# Reading the interface of a minibinder for ChsH2

The target is the ChsH2 C-terminal OB-fold domain-containing protein from Alphaproteobacteria.

Target sequence: MTAPMTEAPVKTNPHVFFAAGEVDGAPGLSASHCRICGKFTLGRVPVCSHCFSRDVESVAAGRRATLVEHSVAHHPAGGFAAPYAIGLIRTEEGLTLFAPLEGSLEGLAPGNRLRFVTVPRDGGATGFAYARG

Starting binder, the first baseline: QSILDKLLKKYPGFEEFIYIGIDIYLKLLKRRGKKPSKKKIYRYVEYLVKNFPYGEMSEEKLEELIN

Modelled complex:
């Protein structure tokens, strides 16, 4: 039975992507930093979701993070060759998201430090992941 | 049949992400000494699938699902 991948389009979060050479000359997650309350929101927003100020700036974020939990998939899916790992990660700015993990999974545990990396994807596109280090 | 079967039927082509979501959720509960809830497992995994491949999970939403 063929999976009906075309029946429900793959949802992308339009606020979750990285910027390379565009924000402080470094890659990272696109985020908004509120200059009034100091909190971060993932993606580009015109108004702070925490205090509703319009004094927000676009920044790169998520360059460092910690692992909250992970799981390893042993079957290919969504353009990922098995085995691969998906982690729930928390950035130092307080953003929490799911993202692929790169590198060895040996000894990987909650609390491990992670760094943002760019990765090649099918079709020559660039994606991102997090790696221990 | 089961919550897993409901998710697999609703989100064909996302089977591995459904399994990943369940595994991560159960690990989070175990660390906090909480018992799993079929309703909350469904909500957590559905959230992951809808936000594929890079699902945002706000700290508030995560705490709601774990507690």
């Amino acid at each position: 039975m063929t999976a009906p991948m075309t029946e429900a389009p793959v949802k992308t979060n339009p606020h979750v992507f990285f910027a390379a050479g565009e924000v402080d000359g470094a890659p990272g997650l696109s985020a908004s930093h509120c200059r009034i309350c100091g909190k971060f929101t993932l993606g580009r927003v015109p108004v702070c979701s925490h205090c509703f100020s319009r004094d927000v700036e676009s920044v790169a974020a998520g360059r460092r993070a910690t692992l909250v939990e992970h799981s390893v998939a042993h079957h290919p899916a969504g353009g990922f060759a098995a085995p691969y790992a998906i982690g729930l990660i928390r950035t130092e700015e307080g953003l929490t998201l799911f993202a692929p993990l790169e590198g060895s999974l040996e000894g990987l545990a909650p609390g491990n430090r992670l760094r943002f990396v760019t990765v090649p994807r099918d079709g020559g596109a660039t994606g991102f992941a997090y790696a221990r280090g | 049949q089961s919550i897993l079967d409901k998710l697999l039927k609703k989100y064909p082509g996302f089977e591995e992400f459904i399994y990943i979501g369940i595994d991560i959720y159960l690990k989070l509960l175990k660390r906090r000494g909480k018992k799993p809830s079929k309703k909350k497992i469904y909500r957590y995994v559905e959230y992951l699938v809808k936000n594929f491949p890079y699902g945002e999970m706000s700290e508030e939403k995560l705490e709601e699902l774990i507690n």

Every structure and binding effect here is a computed prediction, and none was measured.

## The second helix and the loops

The first mutant combines R31->Y and E56->R. Binder R31 forms a salt bridge with target E69 and touches P110, while binder E56 rests against target L42. What does the pair do to predicted affinity?

It reduces it. Y31 hydrogen-bonds to E69 but cannot pair charges with it, R56 finds no lasting partner, and the binder shifts. Either mutation could be responsible.

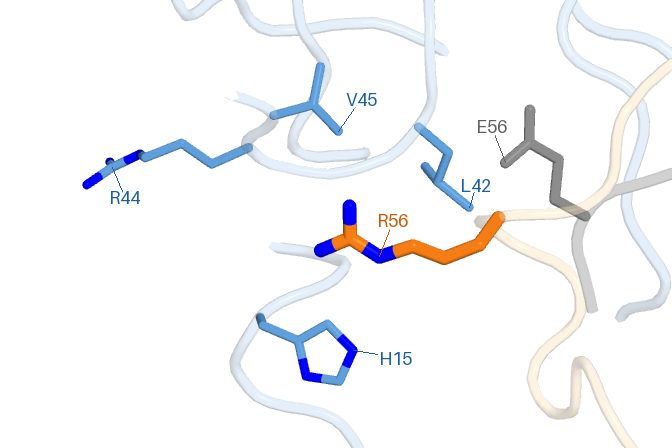
E56->R near target L42 and R44, with the old binder overlaid on the new pose; close-ups show old side chains gray, new ones orange and target residues blue. Here and below, any dashes link polar atoms that lie close in one sampled model; the discussion ignores those that don't recur across predictions.

Binder I24 lies against target H70, S71 and F98, and binder E59 forms a salt bridge with target R90. Do I24->K and E59->K together raise, lower or preserve predicted binding?

They lower it sharply, and the model cannot place the binder reliably. One lysine would enter a largely nonpolar site and the other would face a like charge, so both are suspects.

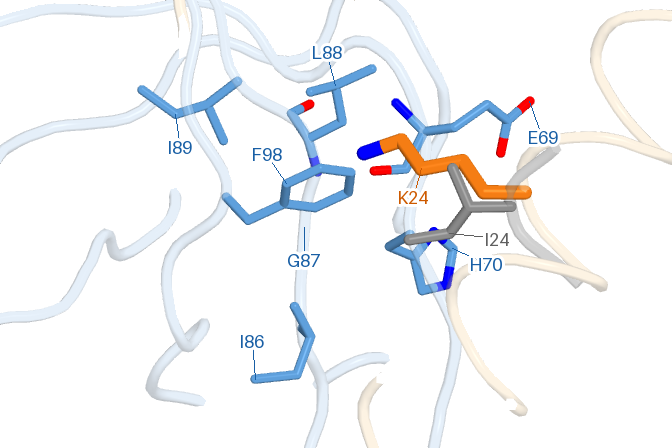
I24->K near target H70, L88 and F98, overlaid on the earlier pose.

Binder F14, in a loop, has no lasting contact with the target. With F14->N, is modelled binding increased, decreased or unchanged?

It is essentially unchanged, so the baseline stays. N14 finds no partner either, suggesting that this side chain matters little here.

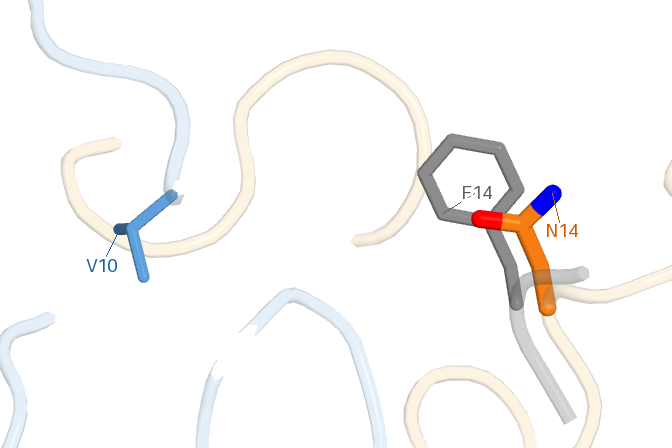
F14->N near target V10.

Binder P53, in another loop, only grazes target F98. Would P53->K be predicted to mature affinity?

Yes, and this mutant becomes the baseline. K53 merely brushes target K11, but the binder resettles: its G13 and F14 reach target E7, while its Y44 and G55 lose target F98. Removing proline may free the loop, though no direct contact explains the gain.

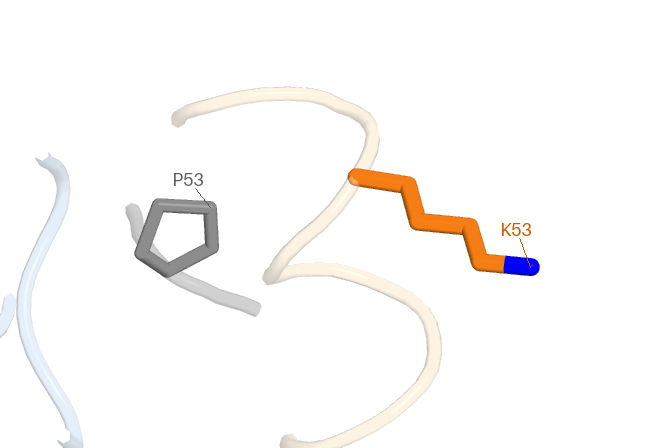
P53->K with the old binder overlaid on the new pose and no target residue close enough to draw.

## Along the target strand around S71

Binder D23, in the second helix, hydrogen-bonds to target S71. What happens to expected affinity with D23->Y?

It drops steeply. Y23 hardly reaches S71, and the binder moves, losing the G13 and F14 contacts with target E7. A bulky ring is probably a poor substitute for a short hydrogen-bond acceptor.

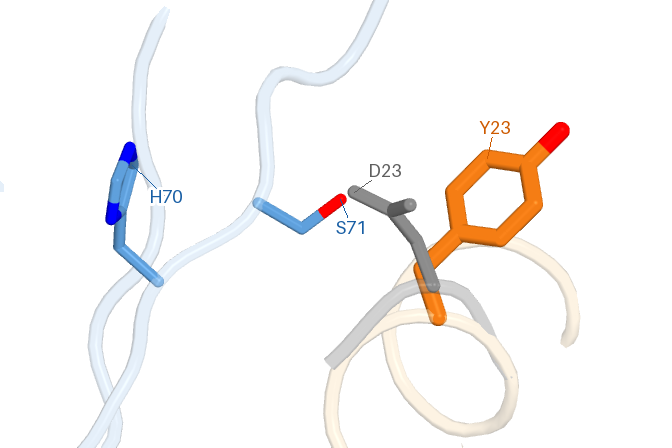
D23->Y beside target H70 and S71.

Binder K27 lies along target E69 and hydrogen-bonds to the backbone of H70. Does K27->E raise, lower or preserve computed binding?

It lowers it greatly, leaving no trustworthy bound structure. Glutamate cannot donate that hydrogen bond and would likely repel E69.

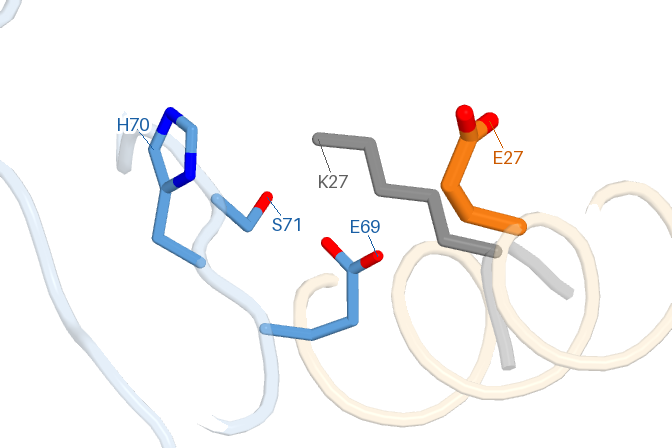
K27->E near target E69 and H70, overlaid on the earlier pose.

In this baseline, binder I24 touches target H70, S71, L88 and F98. Does I24->F leave predicted binding increased, decreased or unchanged?

It is heavily decreased. F24 keeps H70 and L88 and reaches E69, but loses S71 and F98. Both side chains are hydrophobic, so shape seems to matter too.

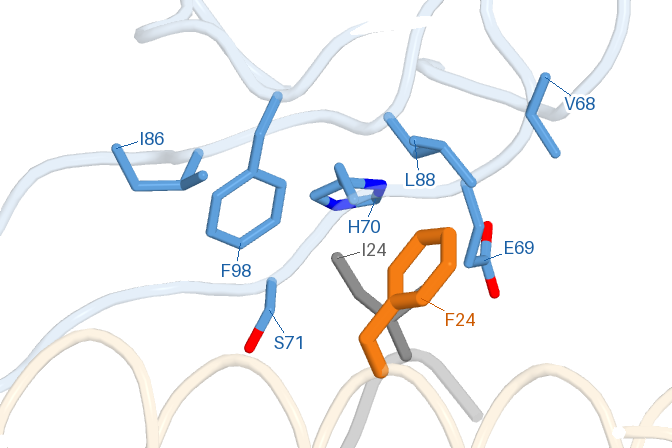
I24->F among target E69, H70, L88 and F98.

Binder E16 touches target A73 and hydrogen-bonds to H75. Would E16->F count as affinity-maturing in the model?

No, predicted affinity stays about flat, and the baseline is retained. F16 settles against target M5 and A77, perhaps making up for lost hydrogen bonds with nonpolar contact.

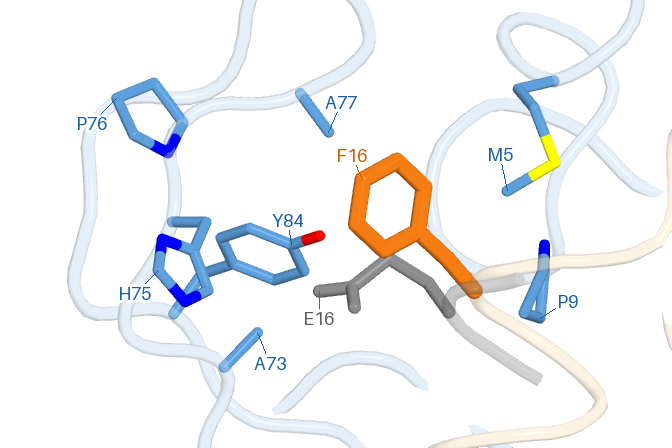
E16->F near target M5, H75 and A77.

## Around target F98 and the N-terminal segment

Binder I18 makes no lasting target contact, while binder M57 touches target T96 and F98 and shares a backbone hydrogen bond with T96. What do I18->V and M57->I do to predicted affinity?

They leave it about the same, and neither is kept. V18 remains uninvolved. I57 adds target L88 and binder G55 regains its backbone bond to F98, but these contacts bring no net benefit.

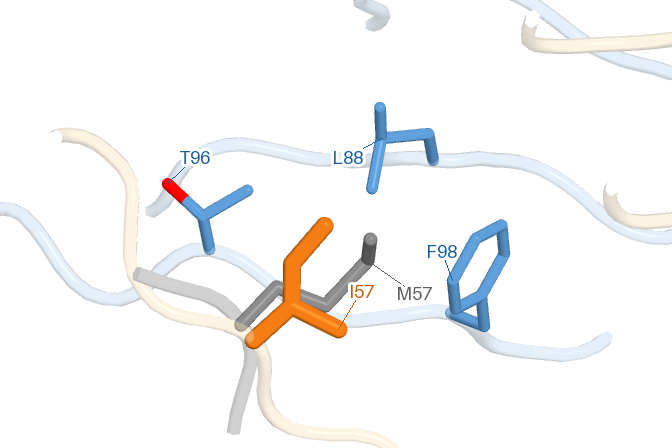
M57->I beside target L88, T96 and F98.

Binder L28 touches target E69, one helical turn from I24 in its site by target L88 and F98. Do I24->Y and L28->W raise, lower or preserve modelled binding?

They lower it severely, and no dependable docking emerges. Two large rings probably crowd the helix against the target. Their effects cannot be separated, though phenylalanine alone was already costly at 24.

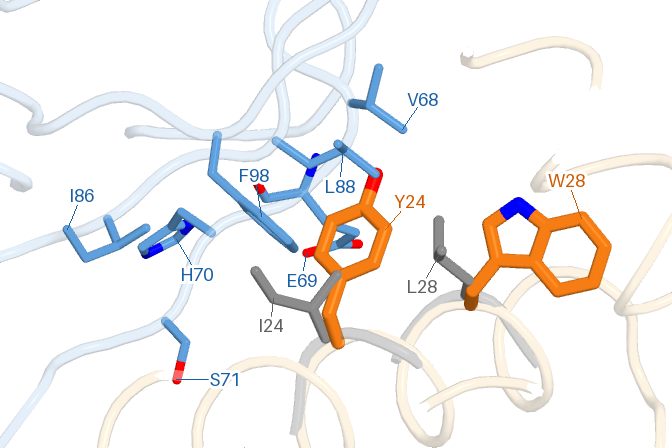
I24->Y and L28->W near target E69, L88 and F98, overlaid on the earlier pose.

Binder F52 touches target E7, and its backbone hydrogen-bonds to K11; binder M57 still lies on target T96 and F98. With F52->M and M57->I, is computed binding increased, decreased or unchanged?

It is increased, and both mutations enter the baseline. M52 now meets F98, I57 adds L88, and binder G55 again bonds to the F98 backbone. The pair may fit this hydrophobic patch more closely, but neither mutation is tested alone.

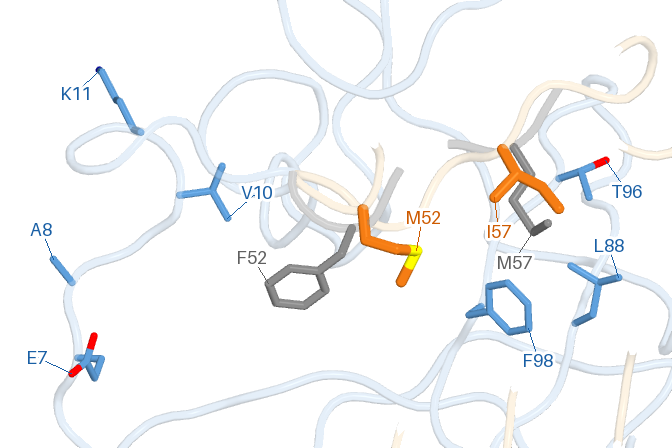
F52->M and M57->I with target E7, L88, T96 and F98.

Binder F17 touched target I86 at the start but has no lasting contact in this baseline. Is F17->N expected to mature affinity?

Yes, and it joins the baseline. The binder repositions, with N17, I20 and M52 all meeting target M5, and E16 hydrogen-bonding to target Y84. The smaller side chain may make room for the target's N-terminal segment.

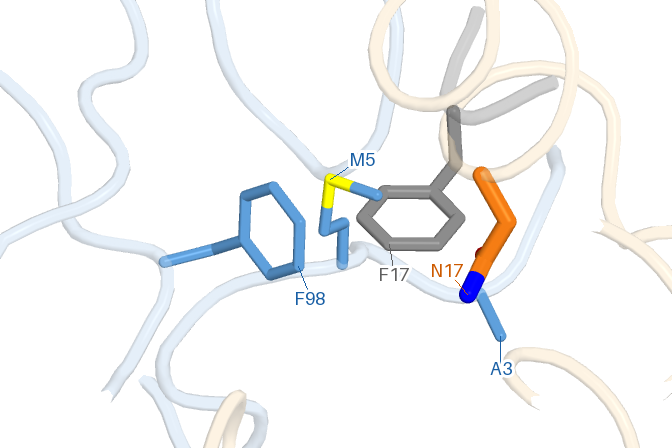
F17->N near target A3, M5 and F98.

Binder I57 contacts target L88, T96 and F98. What does I57->L do to modelled affinity?

It reduces it. L57 keeps F98 and the backbone bond to T96, but no longer nestles against L88 or T96. Isoleucine's branch close to the backbone appears to fit better.

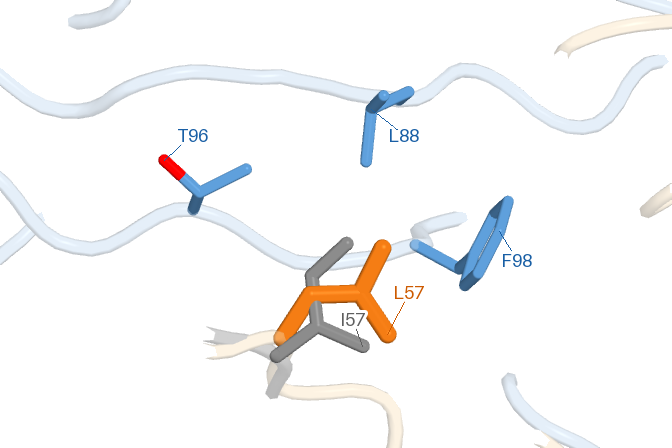
I57->L beside target L88, T96 and F98.

Binder E16 now touches target P4 and hydrogen-bonds to Y84 and the M5 backbone, while binder I57 spans target L88, T96 and F98. Do E16->R and I57->V raise, lower or preserve predicted binding?

They lower it. R16 holds only Y84, the shorter V57 misses L88, and binder N17, I20 and M52 all lose target M5. Either mutation may contribute.

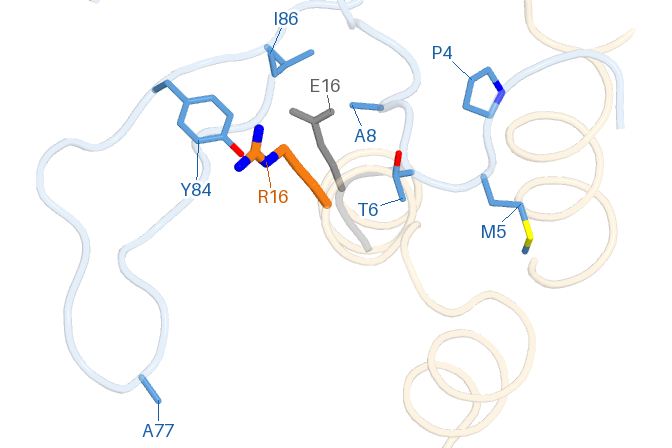
E16->R near target P4, M5 and Y84.

## The middle of the second helix

Binder D23 still hydrogen-bonds to target S71. After D23->L, is expected binding increased, decreased or unchanged?

It is decreased. L23 touches S71 without bonding to it, and neighboring binder I24 slips off target S71 and L88. Together with the tyrosine result, this suggests that the hydrogen bond helps position the helix.

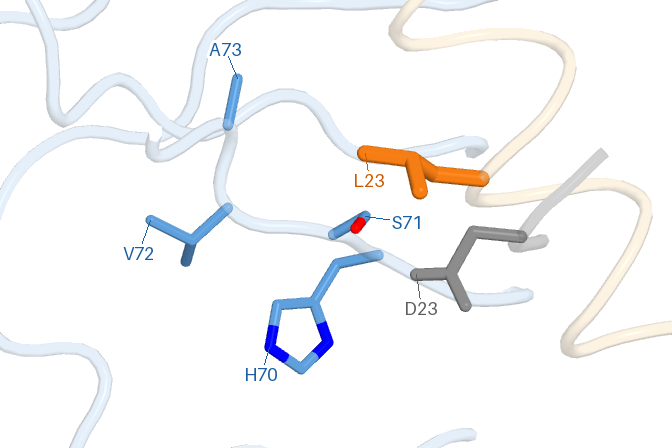
D23->L beside target H70, S71 and V72.

Binder G21 makes only glancing contact with target M5. Would G21->D be predicted to mature affinity?

No, predicted affinity erodes badly, and the binder's placement becomes uncertain. There is probably little room for a charged side chain so near target I86 and F98.

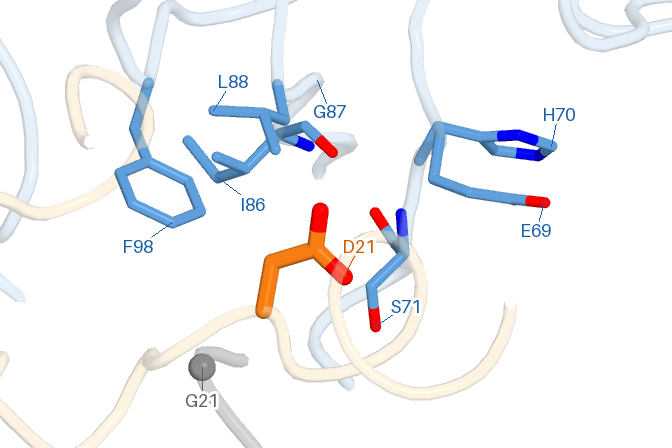
G21->D near target I86, L88 and F98, overlaid on the earlier pose.

Binder I20 sits among target M5, S71, A73 and I86. What does I20->A do to computed affinity?

It cuts it sharply. A20 retains only I86, and the binder shifts, with its N17 and M52 also losing target M5. Alanine likely leaves a gap in the hydrophobic center.

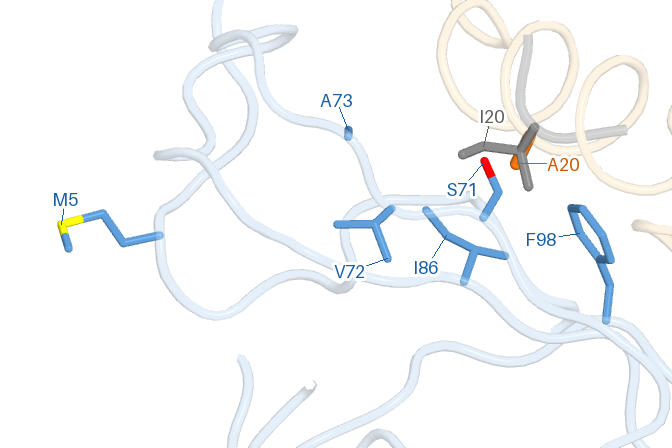
I20->A among target M5, S71, A73 and I86.

## The binder's C-terminal region

Binder N67 ends the chain and has no lasting target contact. Does N67->Q raise, lower or preserve predicted binding?

It lowers it. Q67 also stays clear of the target, so the contacts offer no explanation.

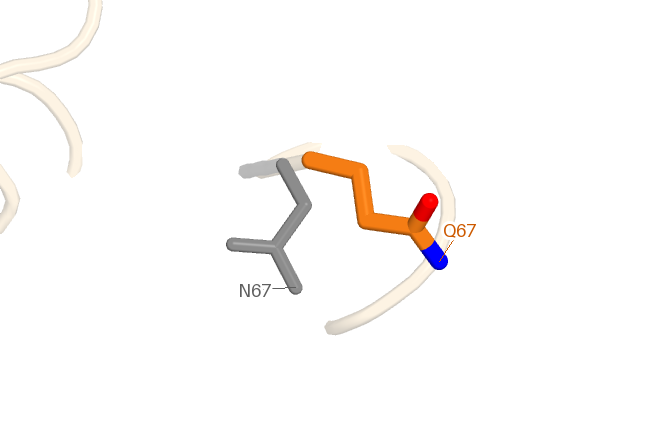
N67->Q, with no target residue close enough to draw.

Binder E59, in the fourth helix, forms a salt bridge with target R90 and a hydrogen bond with T96. With E59->M, is modelled binding increased, decreased or unchanged?

It is greatly decreased. M59 only leans on T96, and the binder moves, its N17 and I20 losing target M5. Methionine, like the earlier lysine, cannot pair with R90, which suggests that the acid anchors this end.

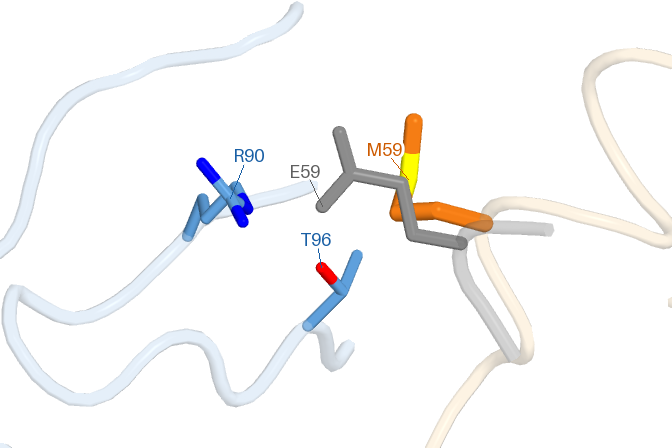
E59->M beside target R90 and T96.

## What this target wants

The best design carries F17->N, F52->M, P53->K and M57->I. Its interface is modelled with confidence, and its predicted binding is far better than the starting binder's.

Final binder: QSILDKLLKKYPGFEENIYIGIDIYLKLLKRRGKKPSKKKIYRYVEYLVKNMKYGEISEEKLEELIN

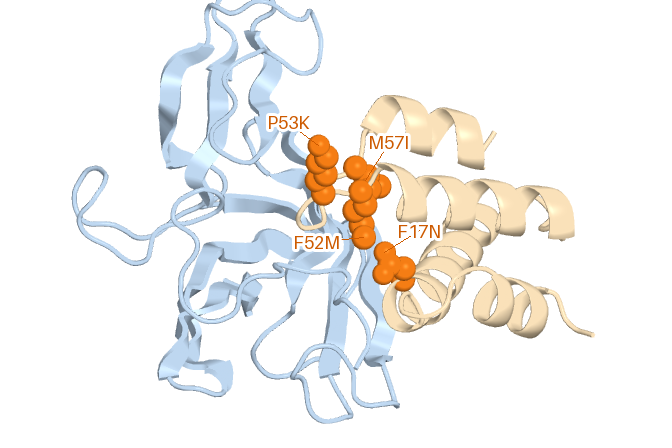
The final complex, with the target pale blue, the binder pale orange and side chains that differ from the start as orange spheres.

The predictions favor a closely fitted hydrophobic center: binder I20 and I24 against the target surface around S71, I86, L88 and F98, with I57 and M52 also meeting F98. Isoleucine fares better than leucine at binder position 57, asparagine better than phenylalanine at 17 beside target M5, and lysine better than proline at 53.

Around that center, they favor complementary polar partners: binder D23 for target S71, K27 for E69 and the H70 backbone, and E59 for R90 and T96. Binder R31 also pairs with target E69, though it is never mutated alone. Binder positions 14 and 16 appear more tolerant, at least in the earlier baselines.

The predictions argue against aromatic rings at binder position 24, shrinking I20, putting aspartate at 21, reversing the charge at 27, and giving up the acids at 23 or 59.